User: How does a nanobody grip a mostly helical surface where greasy side chains lie among charged ones? The target is the ATPase component of a tungstate ABC transporter from Bacillota.

Target sequence: MKIEVVNAVKEYAGRKVLDIEHMVFKEGSIYGILGLNGSGKSTLLQSIAGFNKLNEGEIIYDGKDFNKVKDKISMMTQRPLLFNCSAGENIIMGLKFRKTPRKTVDARFEKYIKYFNINEILNKNGKRLSGGETQKVALFRTVILESDVIILDEPTASMDIESTLASETLIKDIMEDKRTVIFVTHDFYQAERIADYVIFMDKGKIIEQGETDNIFNNPKNAKVKMMLNK

Starting nanobody: QVQLVESGGGLVQPGRSLRLSCAASGYDSRFIFAAWYRQAPGKQRELVASIFSSGSPYYADSVKGRFTISRDNGKNTVYLQMNSLKPEDTAVYYCNVNFKDYWGQGTQVTVSS

Computed backbone of the complex, before any changes:
Amino acid sequence: MKIEVVNAVKEYAGRKVLDIEHMVFKEGSIYGILGLNGSGKSTLLQSIAGFNKLNEGEIIYDGKDFNKVKDKISMMTQRPLLFNCSAGENIIMGLKFRKTPRKTVDARFEKYIKYFNINEILNKNGKRLSGGETQKVALFRTVILESDVIILDEPTASMDIESTLASETLIKDIMEDKRTVIFVTHDFYQAERIADYVIFMDKGKIIEQGETDNIFNNPKNAKVKMMLNK
Amino acid sequence: QVQLVESGGGLVQPGRSLRLSCAASGYDSRFIFAAWYRQAPGKQRELVASIFSSGSPYYADSVKGRFTISRDNGKNTVYLQMNSLKPEDTAVYYCNVNFKDYWGQGTQVTVSS
């Protein structure tokens, strides 16, 4: 799904948090959104996911508005909360809400469980999981929906390095010609490893964007050079 | 509401075998995931083995190579074949399906000379 952000302005208490003239997320691609805290990254993801309404401008999804495509978009938030039920129930809840056929639920669960190494916690209550376990369940819950747009706000936070690398493999393995993955990370090397394109944000604006290798090897913006130690 | 009935436990000598069964019945009793747990006196319930609807199994290290989990999708039943039983396998064995936090009565397995 192609996503186009046009003249997007988002304000809180009279302050612009987003001020984006134009940007495009191509289908079949992984986008990494980077920048310092307070640059508007999470607000942009929330606006694309339909959690926020823009003050000005629009977001266009394959030429359609959000309401026409909302069931094709999934988001993992920065600090995911699990429901008061088992880890396994948390993972399949969205599929049950959508009345997904049982055979499809079974096939998807089995397909993705191999990336997480969580068999022993599936019966544990989601409220009693560790931070790393919570992140794994939240990522699994988001991916299992197999949405056309998958939005991930710091998906590997609190994970150990083995789990982080397995999750990165998963993010690459779920790619299809029509799928768009958009993620935020504070780990710039994670974006370098898995993103096709990167977008650097500052003060609600895009300050540099392009193919990951080009931006990481030869950043042009002074703040981007500073963030990458170039 | 799902009902779980475990059976096939008993008293056996070390090195012998037992086959446990778990029958699931009630509303939405088909399972994508089924598991056997065990609880020894004074210990927490621990995972023994699990199986997906495809038949792909998982085993705890303590039972790998000795126990085999299987399922009969036509009967909504899961089995645990326990070979080369050891005194350390003595416990109440419980099944669980679809990650639910409800349990049957269990079936006692006692391995003693």

Expert: It has to cover the greasy parts while giving nearby polar groups suitable partners. Here the target's F109, I113 and L122 sit among charges such as R102, D106 and E110. All structures and binding outcomes here are computed, not measured. Numbering is sequential along each chain, with no antibody scheme. Each candidate is compared with the reference, the best design so far.

User: Is predicted binding gained or reduced with S53→D in CDR2?

Expert: Reduced, sharply. The binder's S53 only grazes the target's D106, and with aspartate no reliable pose emerges. An added negative charge near the acidic D106 and E110 is plausibly repelled.

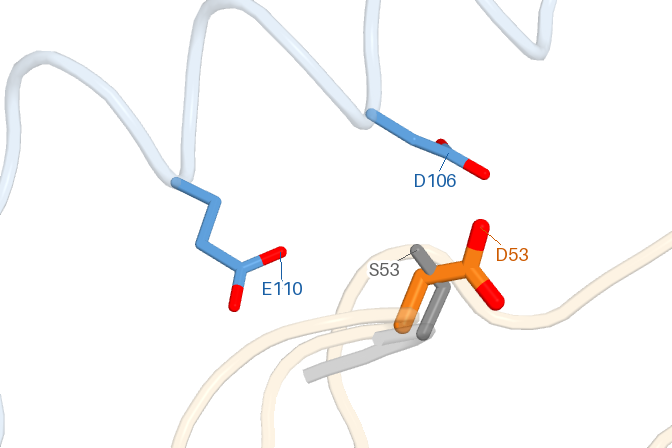
S53→D overlaid on the reference pose near D106 and E110, with the old side chain gray, the new one orange and target residues blue. The close-ups each come from a single predicted structure, whose polar contacts are dashed; a bond that most other predictions lack is treated as absent in the text.

User: Is D28→E in CDR1 likely to hurt the interaction?

Expert: No, it probably stays about the same, and the reference stands. D28 forms a salt bridge with the target's R102, while the longer glutamate finds no lasting partner. That bridge seems to contribute little.

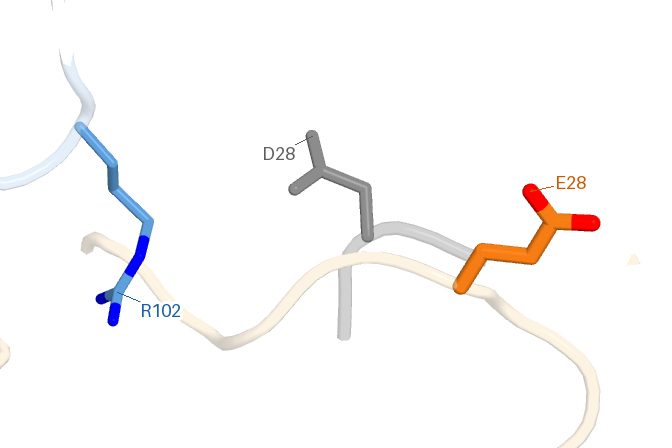
D28→E with the target's R102.

User: Does F52→A in CDR2 favour binding or disfavour it?

Expert: It strongly disfavours it, by prediction. F52 rests against the target's F109, E110 and I113. Alanine gives no dependable pose, presumably because a methyl group cannot cover that patch.

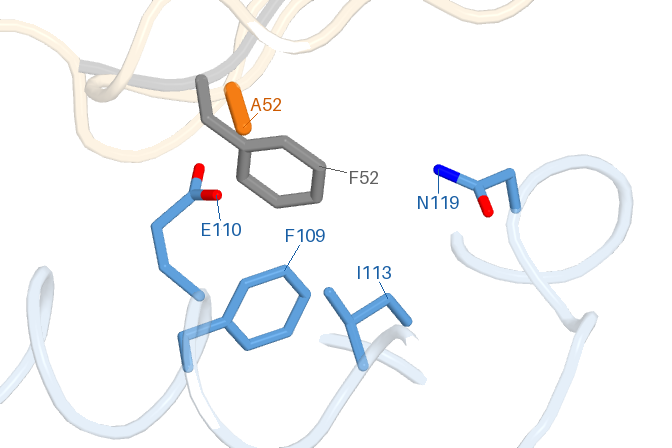
F52→A with the target's F109, E110, I113 and N119.

User: Does K100→F in CDR3 make this a better binder?

Expert: No, a worse one in the model. K100 pairs with the target's E89, though it also lies near the positive K96. With phenylalanine the placement becomes uncertain; a bulky, greasy ring may suit this charged spot poorly.

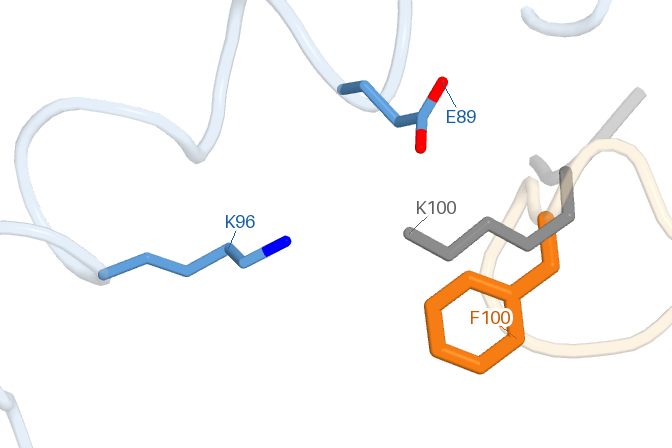
K100→F with the target's E89 and K96.

User: Is binding gained or reduced with R30→K/S56→A/F99→L?

Expert: Greatly reduced, the prediction says, with no trustworthy pose. In the reference, CDR1's R30 lies against the target's R102 with a backbone hydrogen bond, and S56 in CDR2 bonds to E110. CDR3's F99 nestles against G88, F109 and L122, its backbone bonding to S86. No single swap can be blamed.

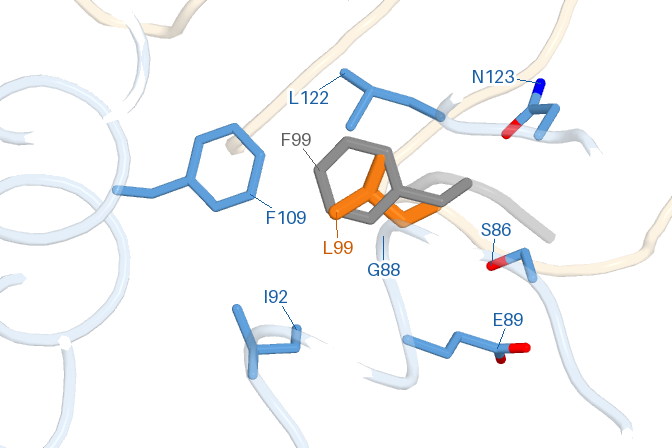
F99→L amid target residues including G88, F109 and L122.

User: Is F99→T likely to hurt the interaction?

Expert: Yes, it likely hurts badly, and the model cannot settle on a pose. Threonine is small and partly polar, so it probably cannot fill the space the ring occupies between the target's G88, F109 and L122.

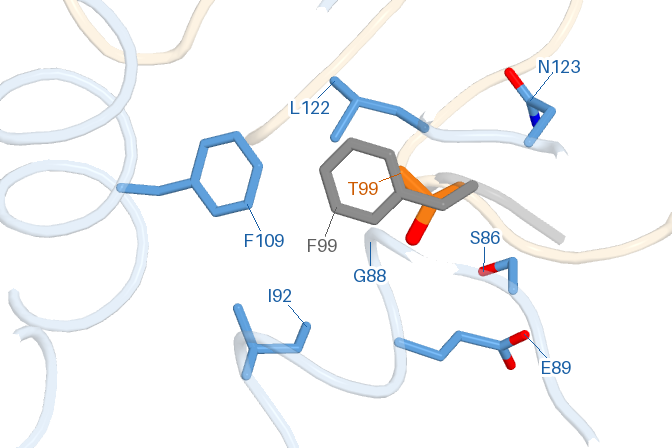
F99→T overlaid on the reference pose near the target's G88, F109 and L122.

User: Does F52→G/S56→T/N96→S favour binding or disfavour it?

Expert: It is predicted to disfavour it, leaving the pose uncertain. The swaps remove F52's ring and alter two hydrogen bonders: S56, paired with the target's E110, and CDR3's N96, paired with N123. The alanine result makes position 52 a suspect, but the effects are not separated.

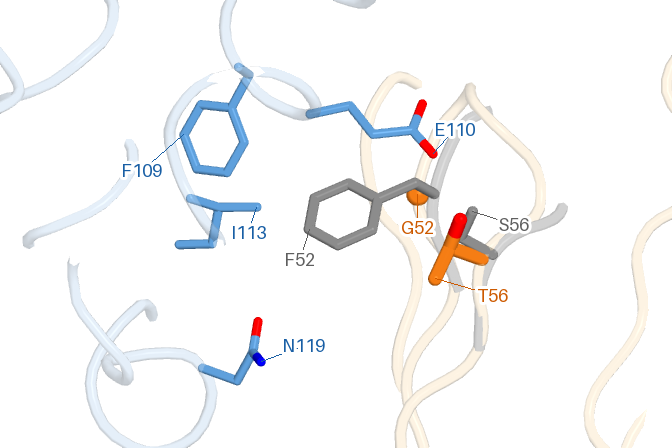
F52→G/S56→T overlaid on the reference pose near the target's F109, E110 and I113.

User: Does F33→Y in CDR1 make this a better binder?

Expert: Yes, it is expected to, and this becomes the reference. Both rings lean on the target's L122, and the binder's F99 now also reaches I92. The hydroxyl shows no hydrogen bond of its own, so the gain may come from subtly better seating.

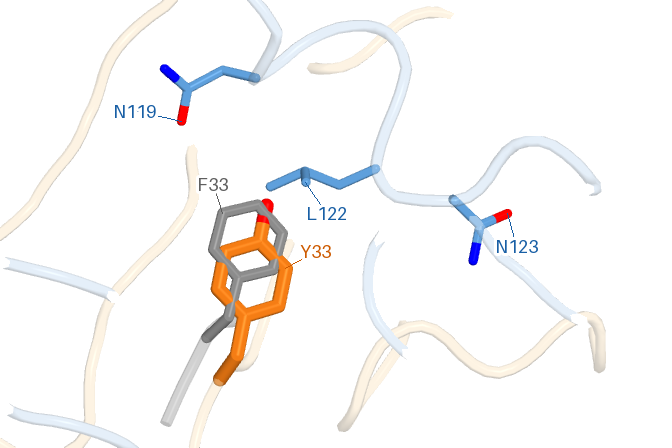
F33→Y with the target's N119, L122 and N123.

User: Is binding gained or reduced with I32→L, also in CDR1?

Expert: Gained, as modelled, so the reference now carries L32 too. Isoleucine presses on the target's D106, whereas leucine only brushes it. The binder's S54 adds a backbone hydrogen bond to E110 while S56 loses its bond there. These contacts don't clearly explain the gain.

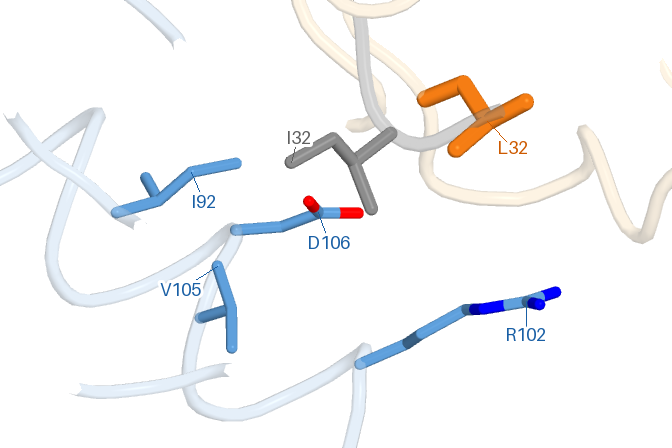
I32→L with the target's I92, R102, V105 and D106.

User: Is Y33→H/S50→Y/F52→T likely to hurt the interaction?

Expert: Yes, probably severely, with no reliable pose. The rings covering the target's L122 and F109 give way to smaller, more polar groups. Meanwhile CDR2's S50, which hardly meets N119, becomes bulky. Lost packing or crowding could each be responsible.

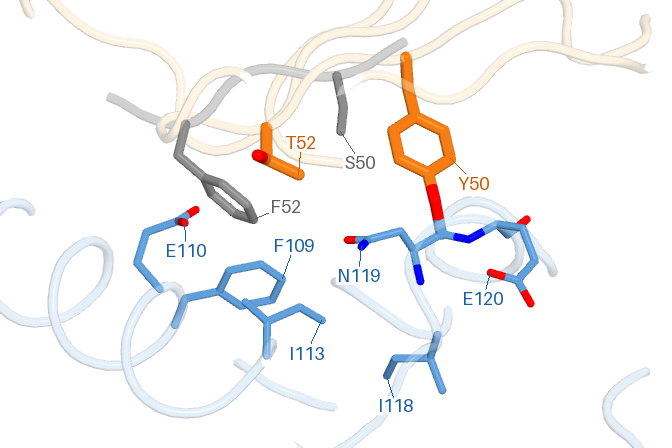
F52→T/S50→Y amid target residues including F109, I113 and N119.

User: Does S54→N in CDR2 favour binding or disfavour it?

Expert: The prediction disfavours it. Asparagine keeps serine's side-chain and backbone hydrogen bonds to the target's E110 and adds packing, while the binder's S53 gains a backbone bond there. The contacts don't account for the decline, a reminder that more contacts need not mean a better design.

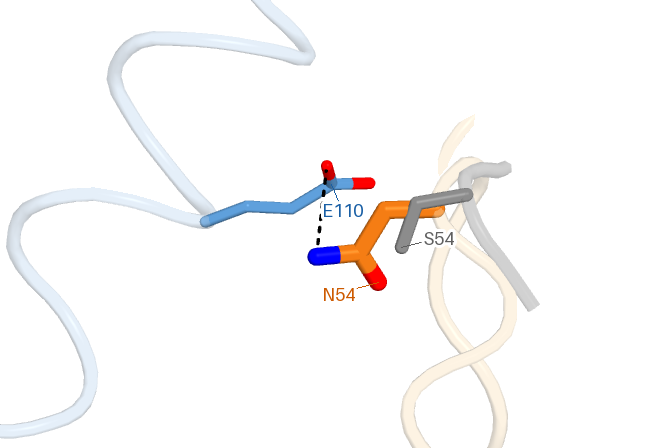
S54→N with the target's E110.

User: Does Y33→S make this a better binder?

Expert: No, it is predicted to be worse. Tyrosine covers the target's L122, while serine makes no lasting contact. A hydroxyl without the ring apparently falls short.

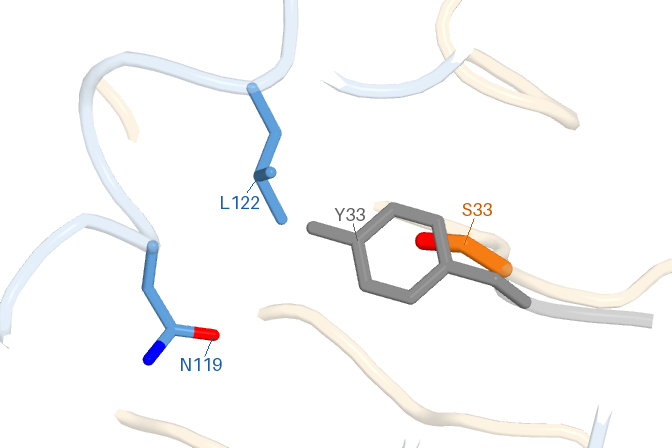
Y33→S with the target's N119 and L122.

User: Is binding gained or reduced with S29→K/K100→G/D101→K?

Expert: Gained in the model, and all three enter the reference. In CDR1, S29 has no steady partner, whereas K29 lies against the target's R102 despite their like charges. Glycine at 100 gives up both the E89 salt bridge and the unfavourable closeness to K96, and its backbone bonds to N123. CDR3's position 101 makes no stable contact either way. The framework's Y37 picks up a hydrogen bond to N123, while F99 loses its bond to S86. The credit belongs to the set.

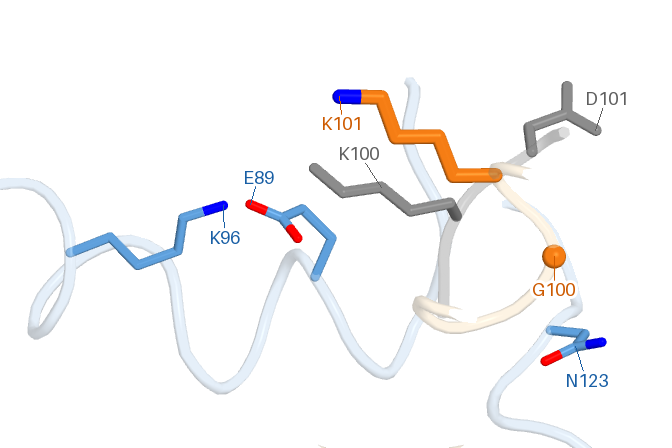
K100→G/D101→K with the target's E89, K96 and N123.

User: Is F52→L likely to hurt the interaction?

Expert: No, it should actually help, and it joins the reference. Leucine sits against the target's F109 and E110, just as phenylalanine does by this stage, and the binder's K29 no longer meets R102. That may relieve repulsion. Position 52 seems to need hydrophobic bulk, though not a ring.

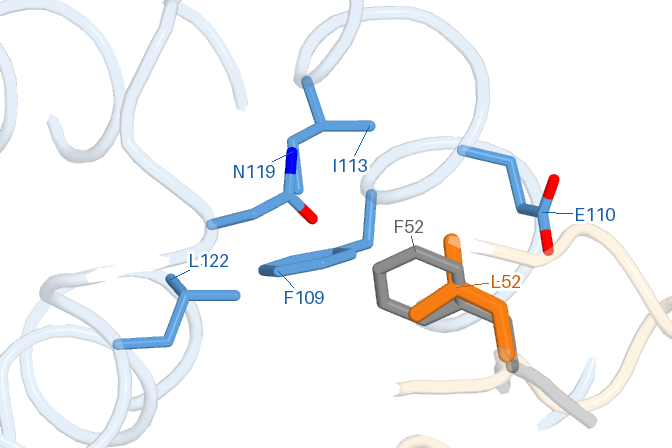
F52→L amid target residues including F109, E110 and I113.

User: Does S56→W favour binding or disfavour it?

Expert: It disfavours it, as computed. In the current reference S56 again hydrogen-bonds to the target's E110. Tryptophan trades that for packing on I113, and the binder's K29 returns beside R102. The added greasy contact apparently doesn't repay those costs.

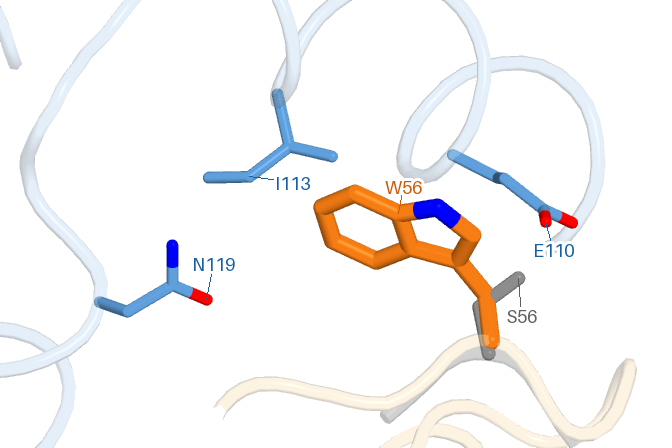
S56→W with the target's E110, I113 and N119.

User: Does L52→K make this a better binder?

Expert: No, a far worse one by prediction, with no dependable pose. Leucine covers the target's F109 and E110. Lysine might seem a partner for the glutamate, but it probably puts a charge where a greasy surface needs covering.

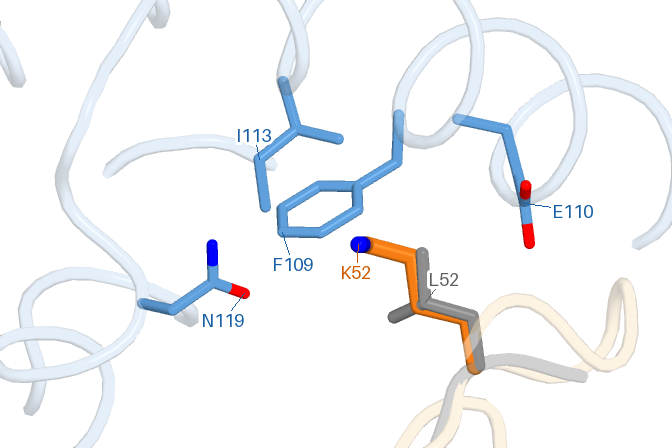
L52→K overlaid on the reference pose near the target's F109, E110 and I113.

User: Which design comes out best overall?

Expert: The one carrying S29→K/I32→L/F33→Y/F52→L/K100→G/D101→K. Its predicted binding is far better than the start's, and its interface is modelled with confidence.

Final sequence: QVQLVESGGGLVQPGRSLRLSCAASGYDKRFLYAAWYRQAPGKQRELVASILSSGSPYYADSVKGRFTISRDNGKNTVYLQMNSLKPEDTAVYYCNVNFGKYWGQGTQVTVSS

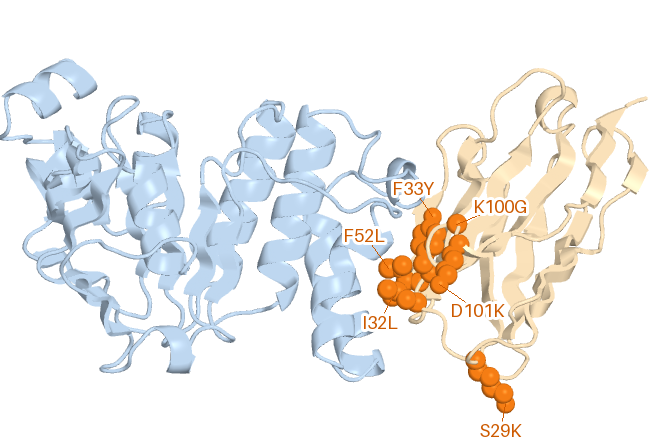
The final complex, with the target pale blue, the binder pale orange and side chains that differ from the start as orange spheres.

User: So what does this target want from a binder?

Expert: The predictions favour hydrophobic cover over the target's F109 and L122, supplied by leucine at binder positions 32 and 52, tyrosine at 33 and phenylalanine at 99. Around that core they favour neutral hydrogen bonders. The binder's small serines 53, 54 and 56 meet the target's D106 and E110, and its Y58 bonds to E120, against which L47 also packs. The binder's Y37, N96 and G100 backbone converge on the target's N123. The starting salt bridges appear dispensable.

The predictions disfavour shrinking binder positions 33, 52 or 99 to small side chains, placing lysine at 52 or aspartate at 53, enlarging serine 54 to asparagine or serine 56 to tryptophan, and putting phenylalanine at 100.